The target is an organic solvent tolerance-like N-terminal domain-containing protein from Sulfurimonas sp., possibly just one domain of it.

Target sequence: MLGSAATRYSNRYTVQNIDYTDNEKEEYIANMKAQHGIYKDNIVTLSGNVAYVRDDGLTFKTQKAVYKKKTSSVVSDVGYVAYLNDSIIKGSYIRYNNKKNRIFSKNVRAKIELQER

Starting antibody Fv, numbered sequentially along each chain: VH: DVQLQESGPSLVKPSQTLSLTCSVTGDSVTRGSWSWIRKFPGNRLEYMGYVTSRGSTYYNPSLKSRISITRDTSKNQYYLDLNSVTTEDTATYYCANRAANYWGQGTLVTVSA VL: DIVLTQSPATLSVTPGNSVSLSCRASQSVEELMHWYQQKSHESPRLLIKYLNILESGIPSRFRGRGRGTRFRLSINSVETEDFGMYFCQQSNSTPRTFGGGTKLEIK

Predicted structure:
């Protein structure tokens, strides 16, 4: 995990100005940015202008996201917006389970770009 | 490492069809969407349209009756045809991917008698 | 069409100072606002996408912000390579439209 500053405590790590690229998957390359990050007890908490960008066209933005390594799940309970090209999805809560490839969200509003032939 | 390059005539007569080619290297025209954008004298930019990975097109309504964007996947190229041009179509023409993080160098096309 | 109005048309600045460029939309474009730089004799270069996400390779001195119909591009501590034209562009409504540009020049 790359950042502009990192601090190790006896029970946690903190990182400032996170800019992390995951290129281990063949389907896409992903980049994660955030102002603050905390790693403790197999839980990563990101806060402050969190942006997750995939090169397959997905962009996801929130102010807080919690990744739990044990369950391979990500939650944002403070609101989010996701873009797939020009389509927009917004909600007040989202949970994504990476192993099951399932999404649960609340208060969803969507604007879907329609394509004509 | 994706690269785009425009080619075609620099001078077209009024009422003719303006035809340009964008050659793509480092990616396939069958992946993603590919667009044409033009810049008029005076720094005004206009988004002309794009072709998707499936071959579907989107055109700016102001150009809809005159514009065609096509591709040749075997040559890894895509094309702009703009019919019935006037001097108002004089502009620098750019090809770019839809996300607009890769652009060609641009080619100036002058429409003049 | 959504009209994007950029101001000022020209902004003169001494390197090292900070600037803010304005883009106003005729109706809400939500967060689908993007910023481009174009230097003389070059193609446009994407700087910022979806309001505030920096494109790869863009220095952190560039920052986008805004809401509703009012958007700004900030450049902290302008460097000599930053001089040129800046365009905002919306993709919320069809057709996609660009602003008229702001020229950033040396004072």

All complexes here are computer models, and the binding outcomes are predictions drawn from them, not measurements.

## Heavy G32Q

Q: What does heavy G32Q, in CDR-H1, do to the starting design?

A: It is predicted to impair binding. Glutamine adds a polar side chain where glycine has none and may restrict the loop. Neither design docks reliably, however, so no contact explains the result. The starting design remains the template.

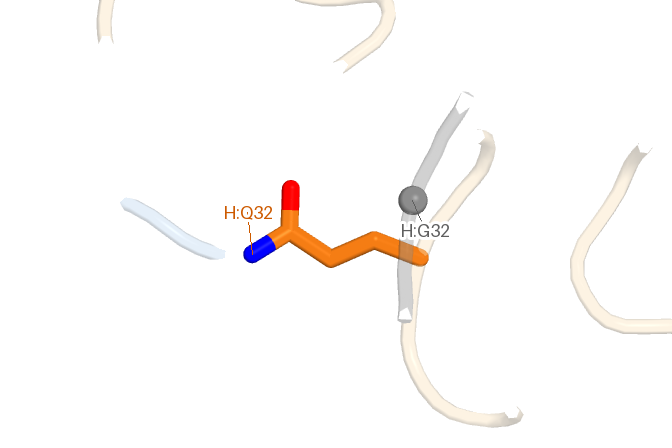
Heavy G32Q is shown with no target residue close enough to draw; in close-ups the old side chain is gray, the new one orange and target residues blue. Here and below, any dashes link polar atoms that lie close in one sampled model; the text goes by what most predictions agree on, which may be fewer bonds.

## Light Y50W

Q: How does a larger aromatic ring in CDR-L2, light Y50W, fare?

A: The mutant underperforms in silico and is dropped. Tryptophan adds bulk and gives up tyrosine's hydroxyl, but the placement on the target is uncertain with either residue, leaving the cause unknown.

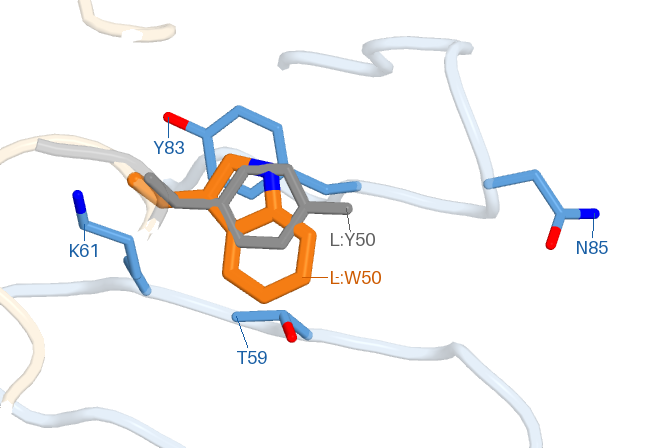
Light Y50W is shown with target T59, K61, Y83 and N85.

## Light S93R

Q: What follows from light S93R in CDR-L3?

A: Binding is predicted to be impaired, so serine stays. A small neutral side chain becomes long and positive, yet neither model offers dependable contacts to account for the loss.

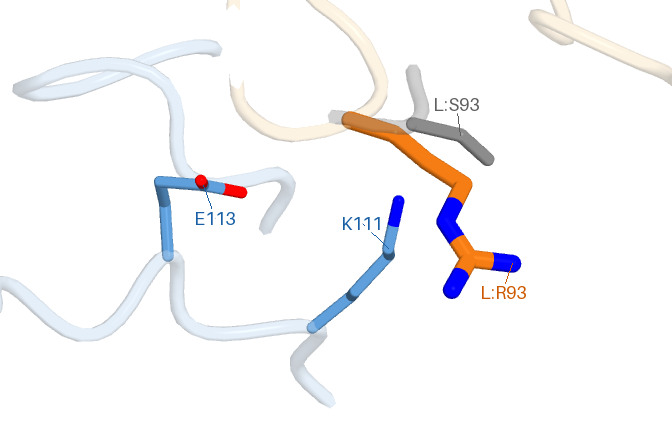
Light S93R is shown with target K111 and E113.

## Light Y50K + L54F

Q: How do the CDR-L2 changes light Y50K + L54F compare with the template?

A: They underperform in silico and are set aside. The loop trades an aromatic ring for a positive charge at one position and gains a ring at another. Docking remains unresolved, and neither change can be singled out.

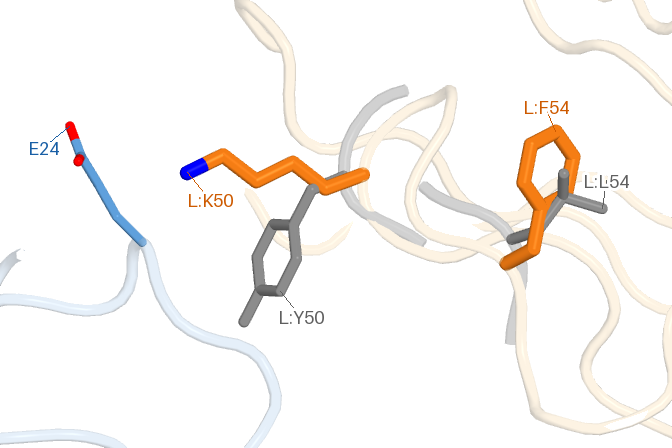
Light Y50K + L54F is shown with target E24, the old binder laid onto the new pose.

## Light L51Q + N52V

Q: What about light L51Q + N52V, also in CDR-L2?

A: This pair is predicted to impair binding and is discarded. A hydrophobic residue turns polar while its polar neighbor turns hydrophobic. With no trustworthy complex before or after, contacts cannot say why it does worse.

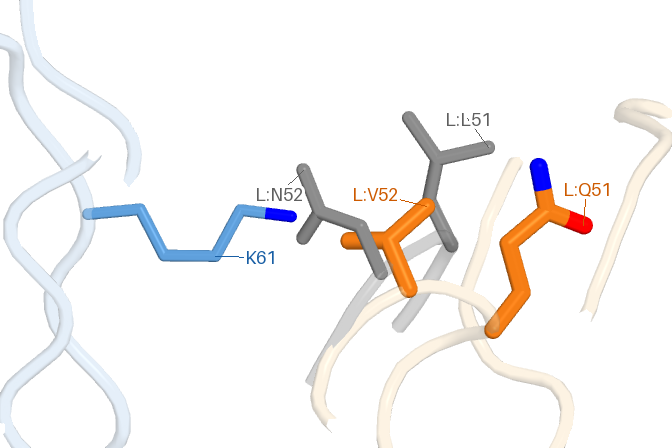
Light L51Q + N52V is shown with target K61.

## Light N92Y

Q: What is the effect of light N92Y in CDR-L3?

A: It is predicted to improve binding, and the mutant becomes the template. The antibody now settles into a defined position. Light Y92 rests against I88 and K111 on the target's strands and makes a backbone hydrogen bond with K111. A broad ring can cover isoleucine and the hydrocarbon stem of lysine, which probably provides an anchor that the short, polar asparagine could not.

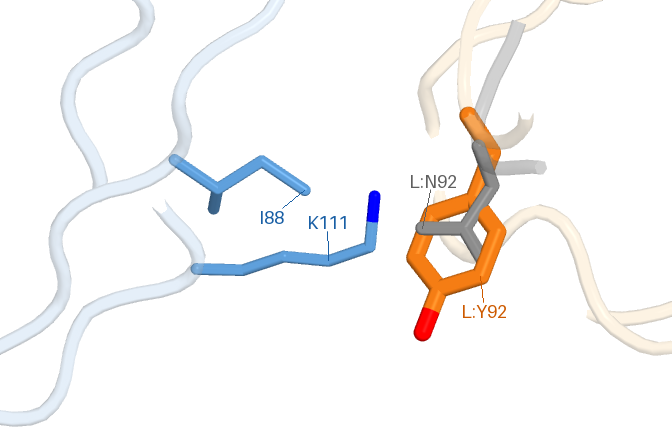
Light N92Y is shown with target I88 and K111.

## Heavy R31K + light N52S

Q: How does the template respond to heavy R31K + light N52S, in CDR-H1 and CDR-L2?

A: The mutant underperforms badly in silico, and both changes are rejected. In the template, heavy R31 only grazes target E27, while light N52 hydrogen-bonds to target K61. The mutant has no reliable docking. Serine may be too short to reach the lysine, although the heavy-chain change could also contribute.

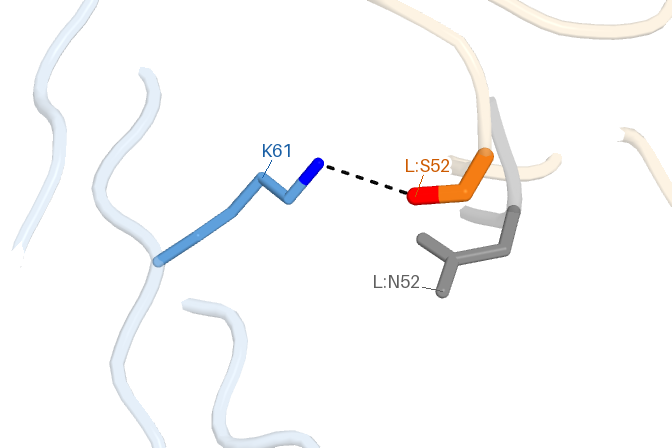
Light N52S is shown with target K61.

## Light E30Q

Q: What happens with light E30Q in CDR-L1?

A: It is predicted to impair binding severely. Light E30 forms a salt bridge with target K90, and with glutamine the whole complex becomes uncertain. The two side chains are nearly the same size, so the negative charge is probably what matters beside this lysine. The template keeps E30.

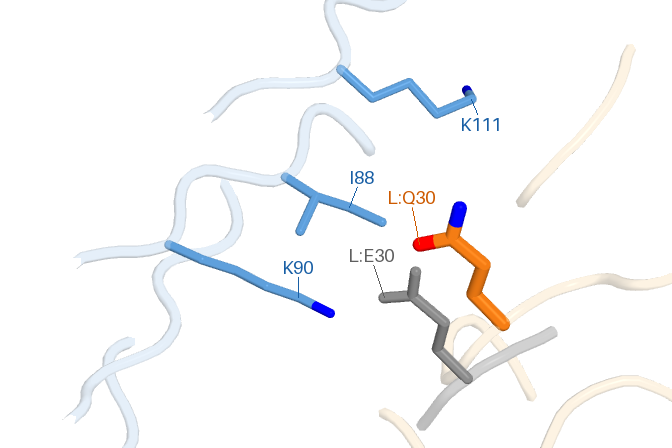
Light E30Q is shown with target I88, K90 and K111.

## Light L54T + Y92L

Q: Where does light L54T + Y92L, spanning CDR-L2 and CDR-L3, leave the design?

A: It underperforms the template in silico and is not kept. Light L54 has a backbone hydrogen bond with target K33, whereas T54 merely brushes that residue. Light L92 likewise only skims target K111, losing tyrosine's hydrogen bond and its packing against target I88. Leucine may lack the reach for this patch, but both sites loosen and either could be responsible.

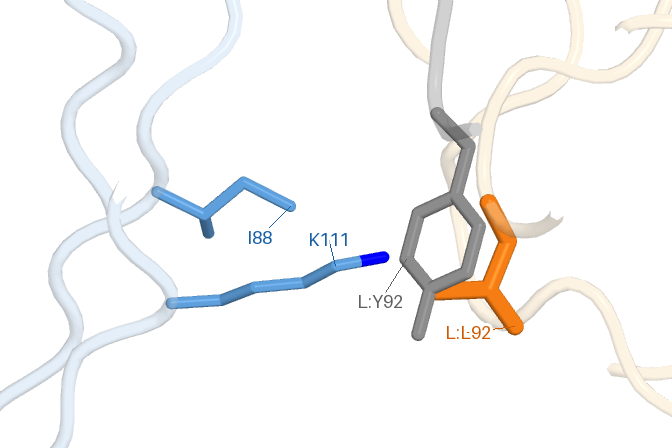
Light Y92L is shown with target I88 and K111.

## Heavy S33D + light Y92D

Q: What comes of placing aspartates in CDR-H1 and CDR-L3 with heavy S33D + light Y92D?

A: Binding is predicted to be greatly impaired, and the template stands. Heavy S33 has no lasting target contact, while light Y92 lies against target I88 and K111. The mutant loses its defined placement. Removing the ring is the likelier cause, though this pair alone cannot establish that.

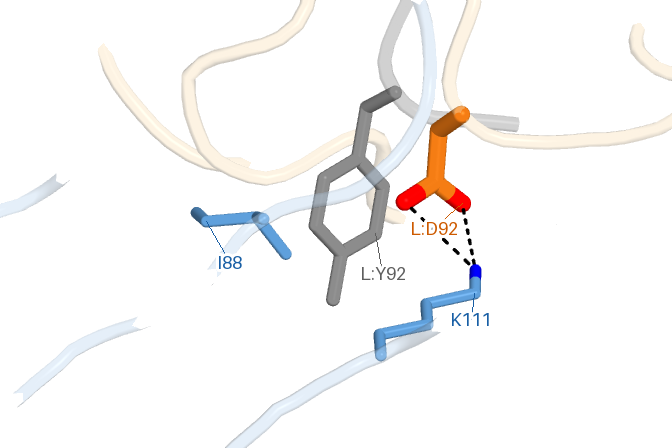
Light Y92D is shown with target I88 and K111.

## Heavy R98P + light Y92M

Q: How does heavy R98P + light Y92M, changing both CDR3 loops, perform?

A: The mutant underperforms in silico and is dropped. Light M92 preserves the packing with target I88 and K111 and the backbone hydrogen bond to K111, suggesting that a long nonpolar chain can fill this spot. Heavy R98 lies against target N85 and forms a salt bridge with target D86, and proline keeps neither contact.

The antibody also shifts, so that heavy R31 hydrogen-bonds to the backbone of target N23 and K25 and leans on target E26. These gains apparently do not compensate. The lost arginine is a plausible cause, but it is not tested alone.

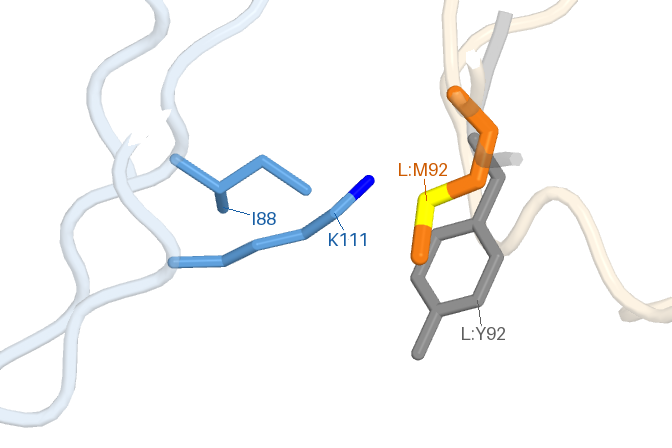
Light Y92M is shown with target I88 and K111.

## Light Y92D

Q: What does light Y92D do by itself?

A: It is predicted to impair binding sharply, so tyrosine stays. The contacts with target I88 and K111 give way to an unresolved complex, showing that this change is enough for a large loss without heavy S33D. Aspartate might seem a natural partner for lysine, but this patch appears to need nonpolar surface, which the starting asparagine also lacks.

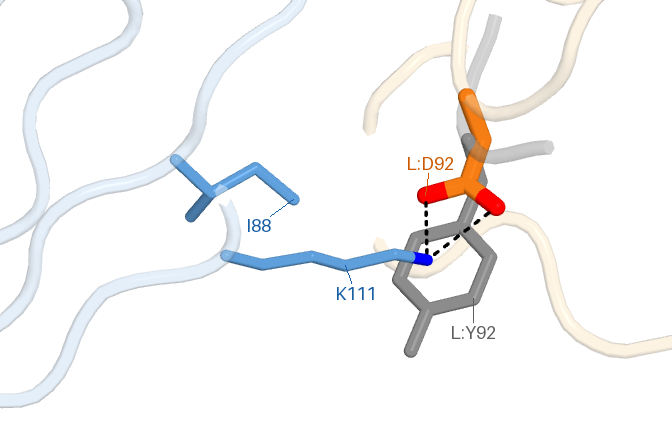
Light Y92D is shown with target I88 and K111.

## Light Y50S

Q: How does a small side chain in CDR-L2, light Y50S, compare?

A: It underperforms by a wide margin in silico and is rejected. Light Y50 sits against target T59 and Y83 and makes a backbone hydrogen bond with target K61. With serine, no dependable complex emerges, probably because the ring's packing is gone. Tryptophan also fared worse, albeit in the undocked starting design, so bulk alone may not be enough.

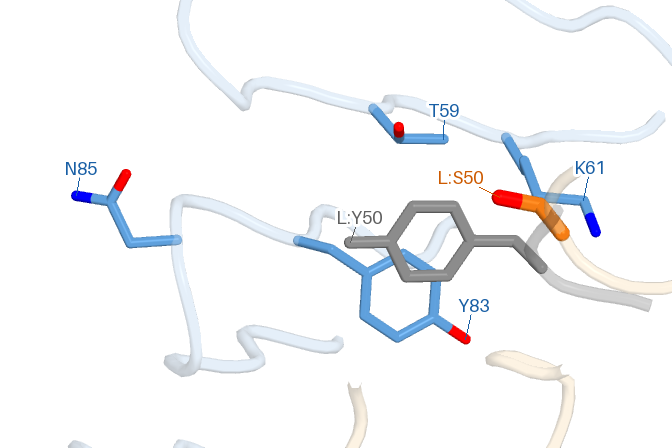
Light Y50S is shown with target T59, K61, Y83 and N85.

## Light S91R + Y92M

Q: What results from the neighboring CDR-L3 changes light S91R + Y92M?

A: A large impairment of binding is predicted, and neither is kept. Light S91 has no persistent target contact, Y92 covers target I88 and K111, and the mutant cannot be placed reliably. Methionine held those contacts alongside heavy R98P, so suspicion falls on the bulky, charged arginine, which may crowd the loop. That remains an inference, since neither change is isolated.

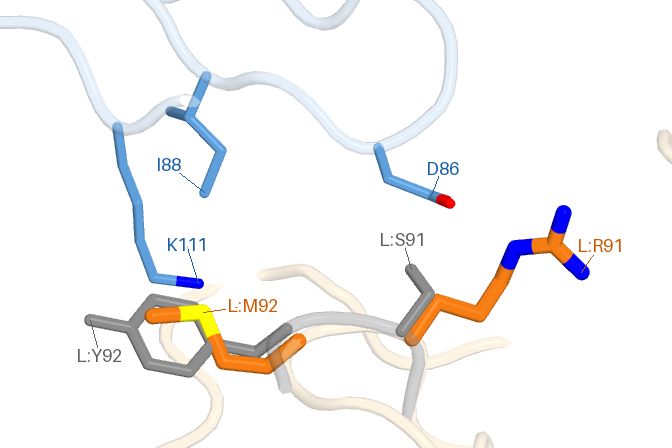
Light S91R + Y92M is shown with target D86, I88 and K111.

## Light I53E

Q: What does a negative charge in CDR-L2, light I53E, bring?

A: The mutant strongly underperforms in silico, and isoleucine stays. Light I53 nestles against target A51, V53 and K61, and glutamate leaves the docking uncertain. Despite the lysine, this strand surface is largely hydrophobic, and burying a carboxylate against alanine and valine is probably costly.

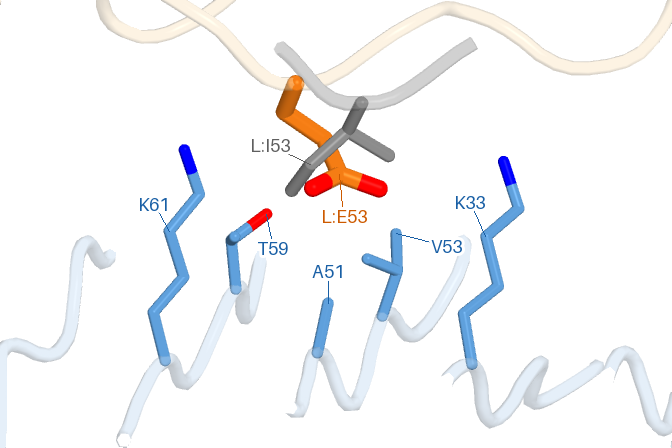
Light I53E is shown with target K33, A51, V53, T59 and K61.

## Heavy Y50N + light S91K

Q: How does heavy Y50N + light S91K, in CDR-H2 and CDR-L3, turn out?

A: It is predicted to impair binding, leaving the template unchanged. Heavy Y50 hydrogen-bonds to target Q115, while the shorter asparagine finds no steady partner. Light position 91 makes no consistent target contact as either serine or lysine. The lost bond may explain the decline, though both mutants with a long positive residue at light 91 do worse, so lysine may share the responsibility.

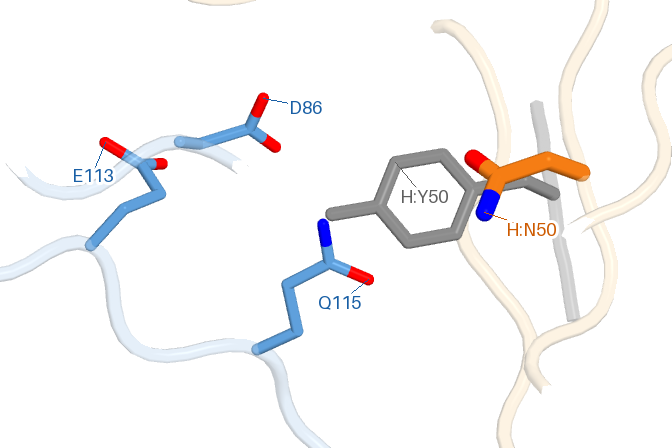
Heavy Y50N is shown with target D86, E113 and Q115.

## Light E30D + L32V

Q: What is the effect of shortening two CDR-L1 side chains with light E30D + L32V?

A: Binding is predicted to improve greatly, and this mutant becomes the template. Light D30 keeps the salt bridge to target K90, consistent with the need for charge suggested by E30Q. Light L32 contacts target Y83 and I88, whereas V32 retains only Y83. Shorter side chains may let the loop sit more comfortably, but these contacts do not explain so large a gain, and neither change can take sole credit.

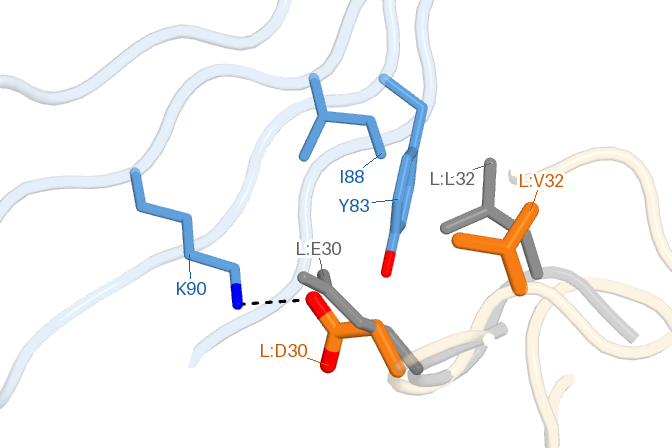
Light E30D + L32V is shown with target Y83, I88 and K90.

## What the target wants

The best design carries light E30D + L32V + N92Y. It far outperforms the start in silico, though its modeled interface is only moderately certain.

Final sequence: VH: DVQLQESGPSLVKPSQTLSLTCSVTGDSVTRGSWSWIRKFPGNRLEYMGYVTSRGSTYYNPSLKSRISITRDTSKNQYYLDLNSVTTEDTATYYCANRAANYWGQGTLVTVSA VL: DIVLTQSPATLSVTPGNSVSLSCRASQSVDEVMHWYQQKSHESPRLLIKYLNILESGIPSRFRGRGRGTRFRLSINSVETEDFGMYFCQQSYSTPRTFGGGTKLEIK

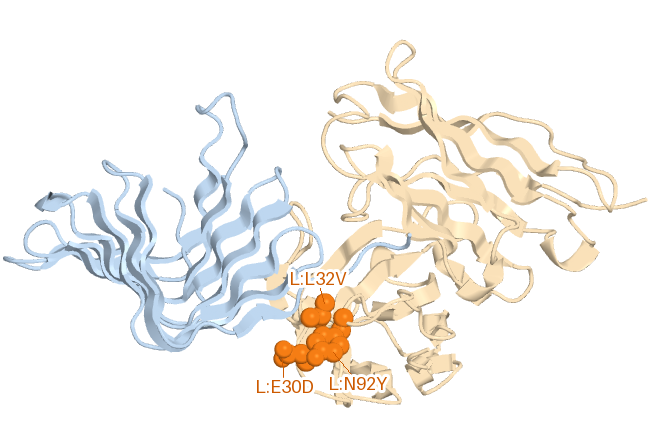
The whole final complex is shown with the target pale blue, the binder pale orange and side chains that differ from the start as orange spheres.

The predictions favor an interface carried mainly by the light chain, with nonpolar side chains lying on the target's strands. They favor tyrosine at light 92 against target I88 and K111, tyrosine at light 50 against target T59 and Y83, and a hydrophobic residue such as light I53 against target A51, V53 and K61. Light V32 and framework K49 add packing on target Y83 and V53, respectively.

Around these patches, the models favor matched charges: an acid at light 30 for target K90, light E31 for target K61, and heavy R98 and light R96 for target D86. Hydrogen bonds link light N52 to target K61, light L54 to target K33 through backbone, light T94 to target E113, and heavy R98 to target N85. Heavy Y50 now bonds to target D86 in place of Q115. Many of these supporting residues are never changed alone, so their individual worth is less certain.

The predictions argue most clearly against acids at light 53 or 92, shrinking light Y50 to serine, and neutralizing light 30. On the weaker evidence of paired changes, they also disfavor long positive residues at light 91 and the loss of heavy R98 or Y50. A nearby target lysine is not reason enough to add an acid: the models favor negative charge where it forms a salt bridge, and nonpolar surface where the lysine borders a hydrophobic patch.